# Fitting a minibinder to a HicB family antitoxin

A tyrosine in a loop, with helices and short strands nearby, marks the binding site on this target, a HicB family antitoxin from Campylobacterales. The binder is a helical minibinder of 93 residues. Every structure and outcome here is computed, and none is measured.

Target sequence: MQDLEYYLNLPYKIEITKISDSEGGGYCATMPDFKGVALFYGDGETKKKALDKLDLAFRLMLETLIKDKSYIPLPASSDTKVRINITLPKSLIESIDKITKNRSQFLAESANLRLSSL

Starting binder: PSRKQEREIKVFLKTVALFNPELGEEMIMLIAMVDELLSIDVDNTAEIVSYIRQALVLIGAQIEALKDSEDFDIKEQRWWLKKYYNDIENILQ

Co-folded model of the target and the binder:
């Protein structure tokens, strides 16, 4: 398990979304690399406030996951895809194909979910 | 909810408490109870959900306490508290 500083220096993606006035206004900052792994975000009336809150939430999330020895993903930009050949039950593949157009992405997301549940 | 979802809620509640210190020491205690129960390898989901529901009660009480303010910053804070409540509720379902 790497320490907090290791993850803080990785190039995770940050997204900022302007929130419509009917939905409360302001900005919401998120980290897409943690989708399906952890729920956290920063909110604020300015982009800076949203980013500052996101940084605090990110540090707290990392501290918690490190303490719990839980799965922490690498940024998508740092993690290269590797082509592999695998054999799975036919009925499982058919079920997967019924609900997704991207078999590889579905399997990767499922593996991340399983890893974050250990 | 799954054990993963319970851990997600724990992490999220820590950030809610960080951003909303007026929720007080009771929120911190509820988070600590969830954390302790998650460290035990038994089926204790009913107890974990009970503490999460108590955390939701605290958030709901704060939402109600802020309902009549004319201050824009407080109205915005109230909106975000509602979003926190709904995000947790959606996981519990």
């Amino acid at each position: 398990m790497q320490d907090l500083e290791y993850y803080l220096n990785l190039p995770y993606k940050i997204e900022i979304t302007k929130i419509s006035d009917s939905e409360g206004g302001g900005y919401c900052a998120t980290m897409p690399d943690f989708k399906g792994v952890a729920l956290f975000y920063g909110d604020g009336e300015t982009k800076k406030k949203a980013l500052d809150k996101l940084d605090l939430a990110f540090r707290l999330m990392l501290e918690t996951l490190i303490k719990d020895k839980s799965y922490i993903p690498l940024p998508a930009s740092s993690d290269t895809k590797v082509r592999i050949n695998i054999t799975l039950p036919k009925s499982l593949i058919e079920s997967i194909d019924k609900i997704t157009k991207n078999r590889s992405q579905f399997l990767a997301e499922s593996a991340n979910l399983r890893l974050s549940s250990l | 909810p799954s054990r993963k979802q319970e851990r997600e809620i724990k992490v999220f509640l820590k950030t809610v408490a960080l951003f909303n210190p007026e929720l007080g020491e009771e929120m911190i205690m509820l988070i600590a109870m969830v954390d302790e129960l998650l460290s035990i390898d038994v089926d204790n989901t009913a107890e974990i959900v009970s503490y999460i529901r108590q955390a939701l009660v605290l958030i709901g009480a704060q939402i109600e306490a802020l309902k009549d303010s004319e201050d824009f910053d407080i109205k915005e804070q109230r909106w975000w508290l509602k979003k926190y409540y709904n995000d947790i509720e959606n996981i519990l379902q």

That tyrosine is the target's Tyr41. The starting binder touches it from helix 1, which also meets a target helix, and from helix 4, which also reaches the target's strands.

## K4S and I91F

What do K4S in helix 1 and I91F in helix 4 do to the starting design?

They are predicted to weaken binding greatly. Binder Lys4 hydrogen-bonds to the target's Gly36 backbone and rests against its Ser116 and Ser117, probably beyond serine's reach. Binder Ile91 only grazes target Leu39. The variant cannot be placed reliably, and neither mutation can be singled out.

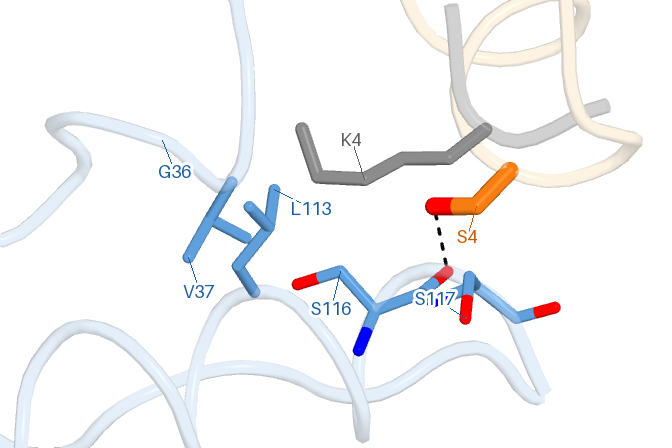
K4S, with the old side chain gray, the new one orange and target residues, including Gly36, Ser116 and Ser117, blue. Only one of the repeated predictions is pictured each time, with dashes for its possible hydrogen bonds; only those that persist from model to model count as bonds in the text.

## F12A

How does the starting design respond to F12A in helix 1?

The mutation is predicted to weaken binding. The phenylalanine ring lies against target Leu39 and Tyr41, a surface that alanine's methyl group could hardly cover. Lost packing is a plausible cause, though no dependable structure confirms it.

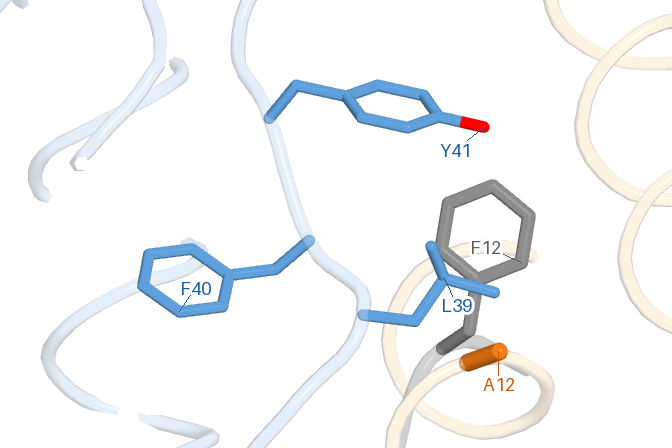
F12A beside target Leu39, Phe40 and Tyr41.

## K14L and K83M

What if K14L and K83M make two lysines nonpolar?

Binding is predicted to weaken sharply. In helix 1, Lys14 leans on target Leu60 and hydrogen-bonds to target Thr64, while Lys83 in helix 4 touches target Tyr41. Leucine cannot make that hydrogen bond, but the variant's position is uncertain and either mutation could be responsible.

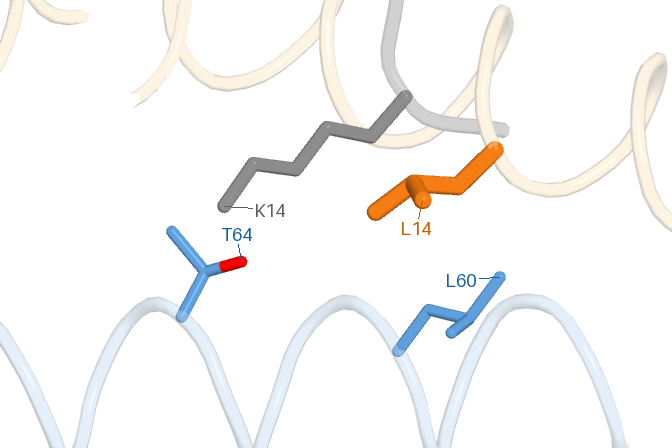
K14L with target Leu60 and Thr64.

## K4N and R7H

What comes of shortening two side chains early in helix 1 with K4N and R7H?

The pair is predicted to weaken binding. Both original residues hydrogen-bond to the target's backbone, binder Lys4 at Gly36 and binder Arg7 at Ser117 and Leu118. Asparagine and histidine can also donate hydrogen bonds but may fall short; their contacts are unresolved.

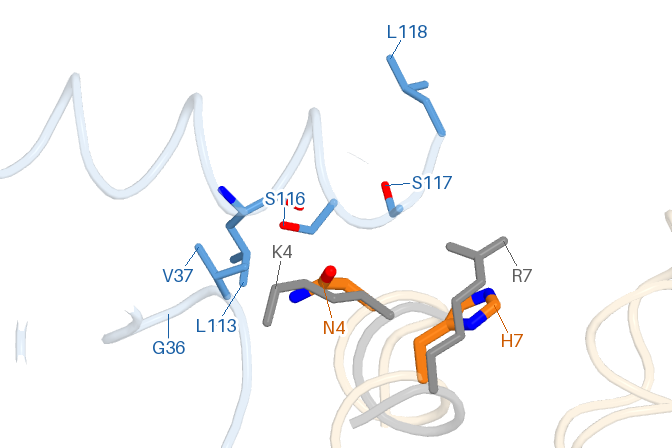
K4N and R7H near target Gly36, Ser117 and Leu118.

## F12Y and K83R

How do the conservative mutations F12Y and K83R fare?

Together they are predicted to weaken binding by a wide margin. Binder Phe12 and Lys83 both touch target Tyr41, so an added hydroxyl and a broader charged group might disturb the packing around its ring. Without a reliable complex, this remains conjecture.

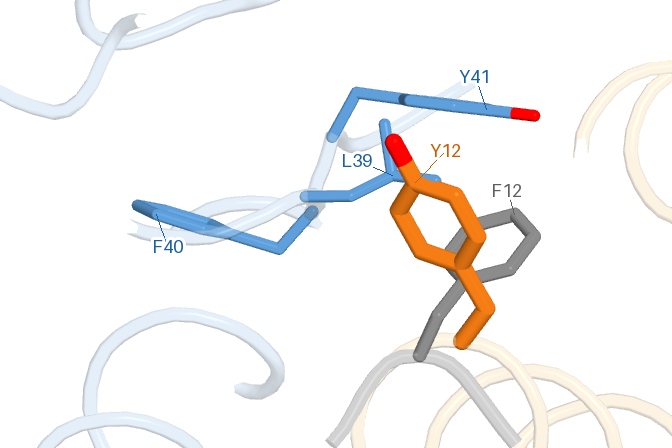
F12Y laid onto the starting design's pose, beside target Leu39, Phe40 and Tyr41.

## E76N and K83T

What happens when E76N and K83T remove opposite charges from helix 4?

They are predicted to weaken binding severely. Binder Glu76 sits against the similarly negative target Glu45, so asparagine might ease a repulsion. Any such gain may be outweighed by shortening both side chains, including the lysine that reaches target Tyr41. No clear binding arrangement emerges.

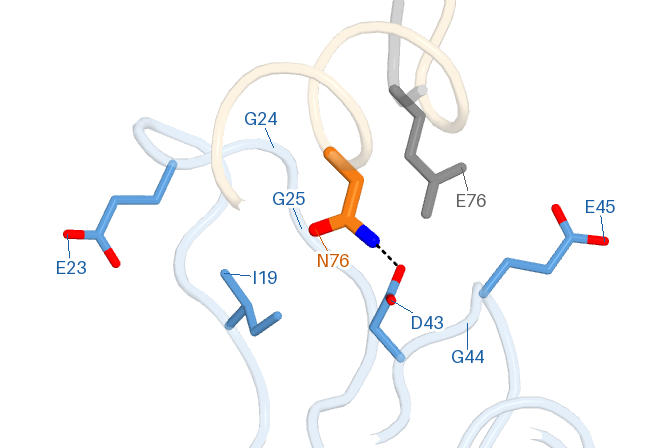
E76N near target Asp43, Gly44 and Glu45.

## F12G

The starting design is still the running best. What does F12G do to it?

It is predicted to strengthen binding, and this variant becomes the running best. Glycine gives up the ring's packing and only brushes target Leu39. Binder Glu8, however, gains contact with target Gly36, Val37 and Ala38, while binder Lys4 and Arg7 lose hydrogen bonds to target Gly36 and Leu118, respectively.

Helix 1 seems to settle differently against the loop. Size alone cannot explain this, given the alanine result. Perhaps phenylalanine offers packing and glycine a close approach, while alanine offers neither.

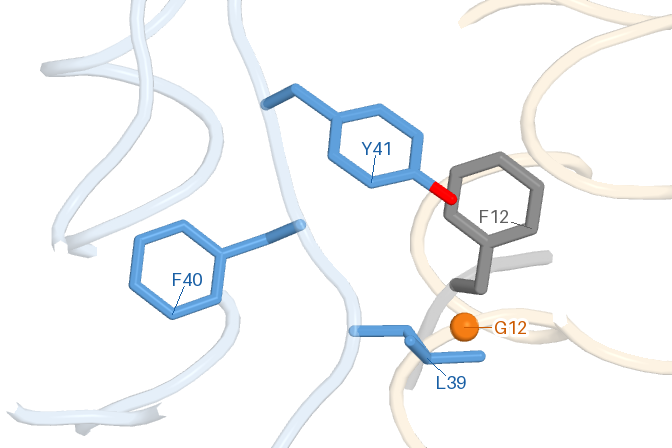
F12G next to target Leu39, Phe40 and Tyr41.

## E8L and E76I

With Gly12 carried forward, what follows when E8L and E76I turn two glutamates hydrophobic?

Binding is predicted to weaken. Binder Glu8 runs along the target loop from Gly36 to Leu39. Binder Glu76 now lies near the like charge of target Asp43 but hydrogen-bonds to the target's Gly44 backbone. Isoleucine cannot keep that bond, and leucine may suit the loop's polar backbone poorly, though neither can be placed with confidence.

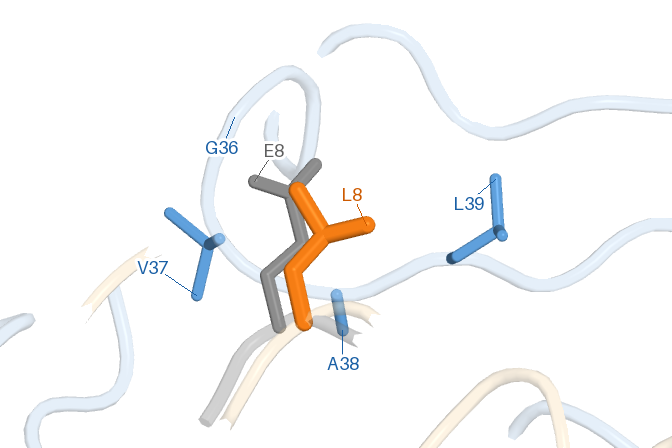
E8L along target Gly36, Val37, Ala38 and Leu39.

## G12V

What is the effect of giving binder position 12 a side chain again with G12V?

Valine is predicted to weaken binding greatly. Glycine makes only glancing contact with target Leu39. There is no trustworthy model of the variant, but a branched side chain could hold helix 1 off the loop without supplying an aromatic ring's packing.

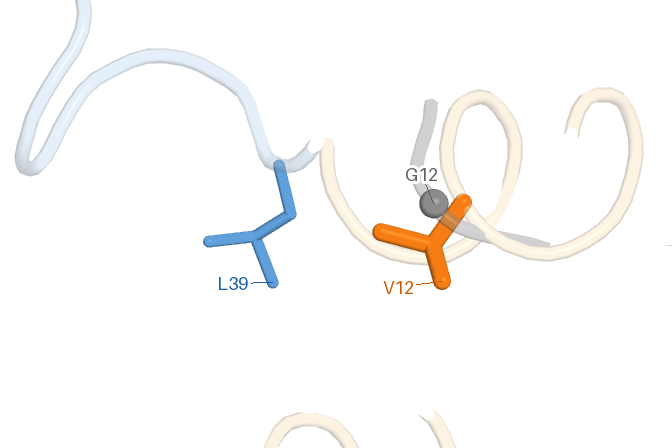
G12V beside target Leu39.

## T15K and Y84R

How does the interface take the positive charges of T15K and Y84R?

They are predicted to weaken binding sharply. Thr15 in helix 1 lightly touches a nonpolar patch of target Leu39, Phe40, Ala57 and Leu60. Tyr84 in helix 4 covers target Leu39 through Tyr41 and hydrogen-bonds to the latter's backbone. Burying charge here is probably costly, although the new contacts are unknown.

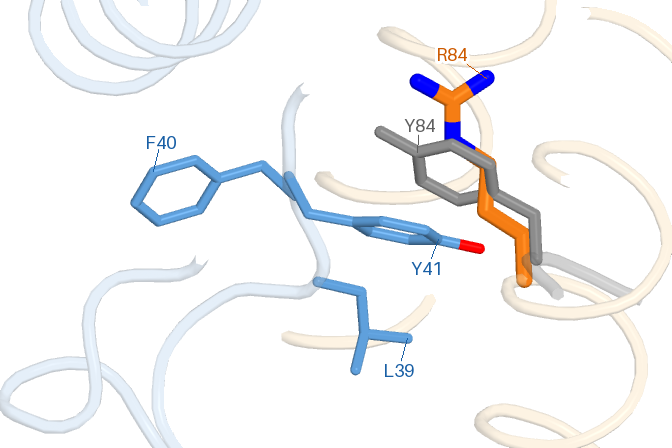
Y84R with target Leu39, Phe40 and Tyr41.

## E8I and Y84F

What if E8I and Y84F remove polar groups facing the target loop?

The pair is predicted to weaken binding. Binder Ile8 keeps target Val37 and Leu39 but lets go of Gly36 and Ala38. Binder Phe84 still meets target Leu39 and Tyr41, yet loses Phe40 and, lacking a hydroxyl, the backbone hydrogen bond. Binder Lys83 also leaves target Tyr41. A looser hold on the loop is the likely cause, through either mutation or both.

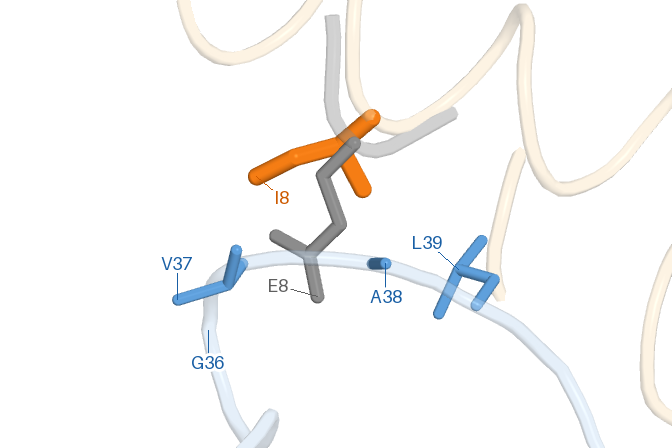
E8I beside target Gly36 through Leu39.

## I9Y and F72L

What results from adding a ring to helix 1 with I9Y and taking one from helix 4 with F72L?

Binding is predicted to weaken severely. Binder Ile9 scarcely reaches target Leu39, and binder Phe72 rests on target Glu45. These modest contacts do not explain so large a loss, and the variant has no settled placement.

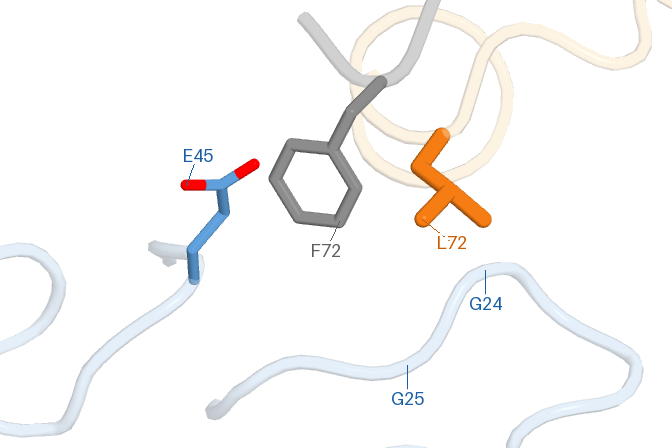
F72L near target Gly24, Gly25 and Glu45.

## E76Y

What does E76Y in helix 4 do on its own?

It is predicted to leave binding about the same, and it is not carried forward. Tyrosine removes the like charge beside target Asp43, keeps the hydrogen bond to the target's Gly44 backbone and adds one to its Tyr27 backbone. Elsewhere, binder Ile91 loses target Leu39. The changes may offset each other, but the contacts give no clear explanation.

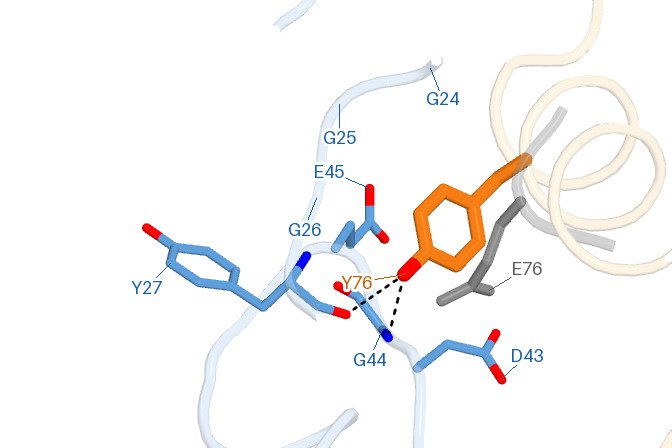
E76Y with target Tyr27, Asp43 and Gly44.

## L18K and W79H

How do L18K in helix 1 and W79H in helix 4 affect the running best?

They are predicted to weaken binding greatly. Binder Leu18 sits against target Leu60, a nonpolar partner ill suited to a charge. Binder Trp79 spans target Ile19, Glu23 and Cys28 and hydrogen-bonds to that glutamate. Histidine would probably cover less, though how this variant sits is uncertain.

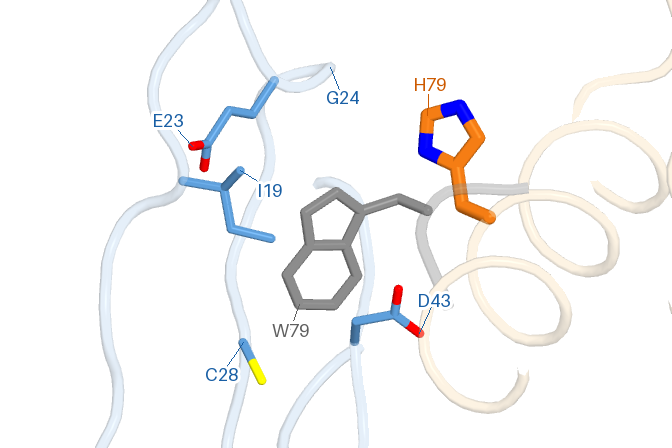
W79H among target Ile19, Glu23 and Cys28.

## K14S and D87V

What happens with K14S in helix 1 and D87V in helix 4?

The mutations are predicted to weaken binding by a wide margin. Binder Lys14 hydrogen-bonds to target Thr64, and binder Asp87 to target Tyr41. Serine may be too short for the first bond, and valine cannot form the second. No reliable structure shows what replaces them.

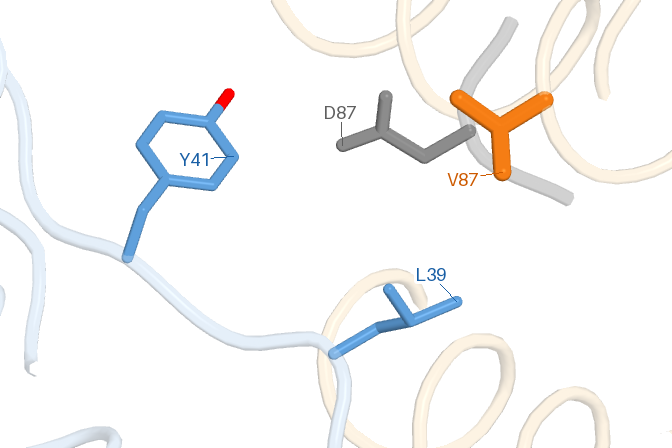
D87V beside target Leu39 and Tyr41.

## K4M and E76R

What if K4M removes a charge from helix 1 while E76R reverses one in helix 4?

They are predicted to strengthen binding greatly, and both join Gly12 in the running best. Binder Met4 trades lysine's contacts with target Leu115 and Ser116 for nonpolar packing against target Val37 and Tyr71. Binder Arg76 forms a salt bridge with target Asp43, where glutamate faced a like charge. It also touches target Ile19 and hydrogen-bonds to the backbone of target Gly24 and Gly25.

Complementary charge is an appealing explanation, since neutral tyrosine brings no net gain at this position, but the methionine may share the credit.

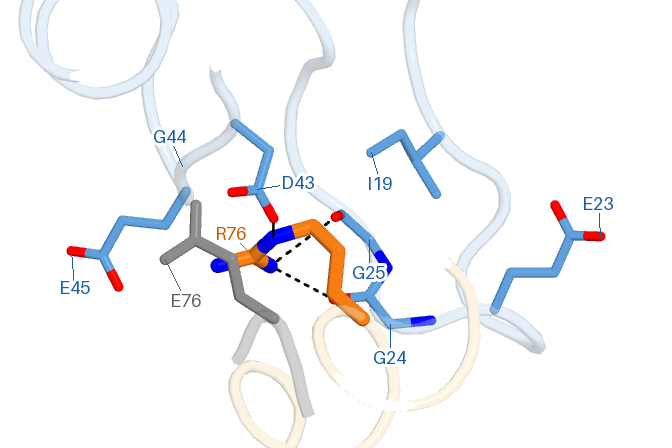
E76R with target Ile19, Gly24, Gly25 and Asp43.

## T15F and L18V

What comes of redistributing bulk along helix 1 with T15F and L18V?

Binding is predicted to weaken sharply. In the running best, binder Thr15 hydrogen-bonds to the target's Leu39 backbone and touches its Phe40 and Tyr41. Phenylalanine keeps only Phe40 of these and reaches target Ala57, Leu60 and Met61. Binder Val18 makes no lasting contact, whereas leucine covers target Leu56, Ala57 and Leu60. The ring's new packing apparently fails to repay these losses.

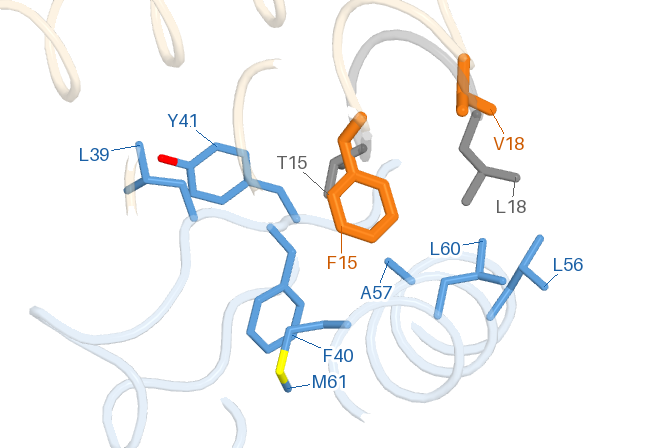
T15F and L18V with target Leu39, Phe40, Ala57 and Leu60.

## K10F and W80T

How does the running best respond to K10F in helix 1 and W80T in helix 4?

The pair is predicted to strengthen binding greatly, and both are kept. Binder Phe10 gives up a salt bridge with target Asp68 to lie against target Thr64. Binder Thr80 drops tryptophan's contacts with target Cys28 and Tyr41 but hydrogen-bonds to target Asp43. Binder Arg7 also gains target Leu65 and Ser70. Less bulk on one helix and more on the other may seat the binder better, though the contributions cannot be separated.

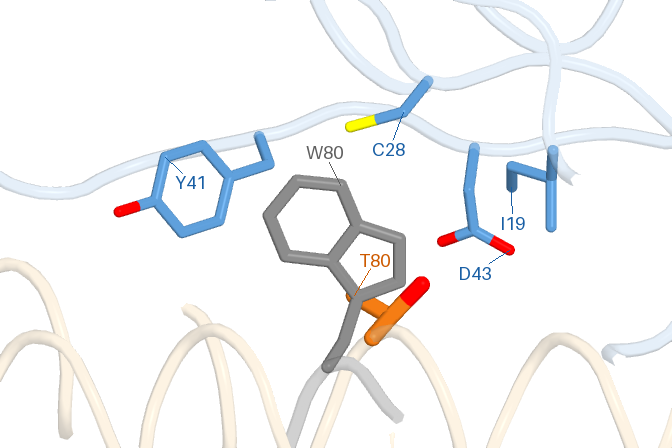
W80T near target Cys28, Tyr41 and Asp43.

## K4M, K10F, F12G, E76R and W80T together

The last variant is the best overall, and its five mutations together are predicted to strengthen binding greatly over the start.

Final binder: PSRMQEREIFVGLKTVALFNPELGEEMIMLIAMVDELLSIDVDNTAEIVSYIRQALVLIGAQIEALKDSEDFDIKRQRWTLKKYYNDIENILQ

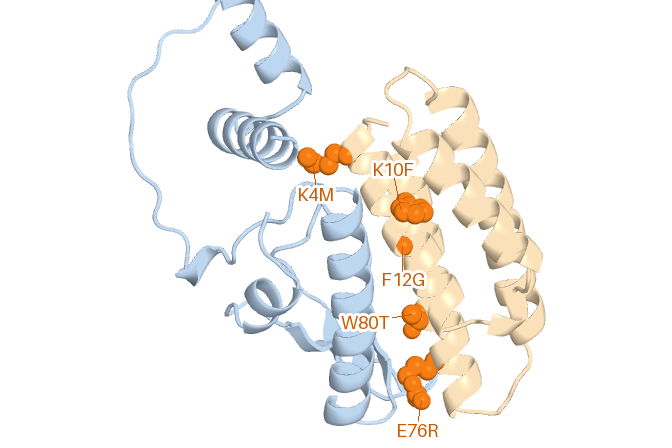
The final complex, with the target pale blue, the binder pale orange and side chains that differ from the start as orange spheres.

## What this target wants from a binder

Along helix 1, the predictions favor a close fit to the target loop. Binder Glu8 and Gly12 both make backbone-to-backbone hydrogen bonds with target Leu39 in the final model, and glycine is the only mutation to help when tried alone. The favored helix also presents nonpolar Met4, Phe10, Val11, Leu18 and Phe19, a small Thr15, and long hydrogen-bond donors in Arg7 and Lys14.

Along helix 4, they favor positive Arg76 and small, polar Thr80 facing target Asp43, with a broad Trp79 over target Ile19 and Cys28. Target Tyr41 is held by packing from binder Lys83 and hydrogen bonds from binder Tyr84 and Asp87.

The predictions disfavor alanine or valine at binder position 12. Less certainly, because the mutations come in pairs, they also disfavor hydrophobic residues at binder position 8, charge or bulk at 15, replacing Leu18, Trp79 or Lys83, and stripping the hydrogen-bonding groups from positions 14, 84 and 87.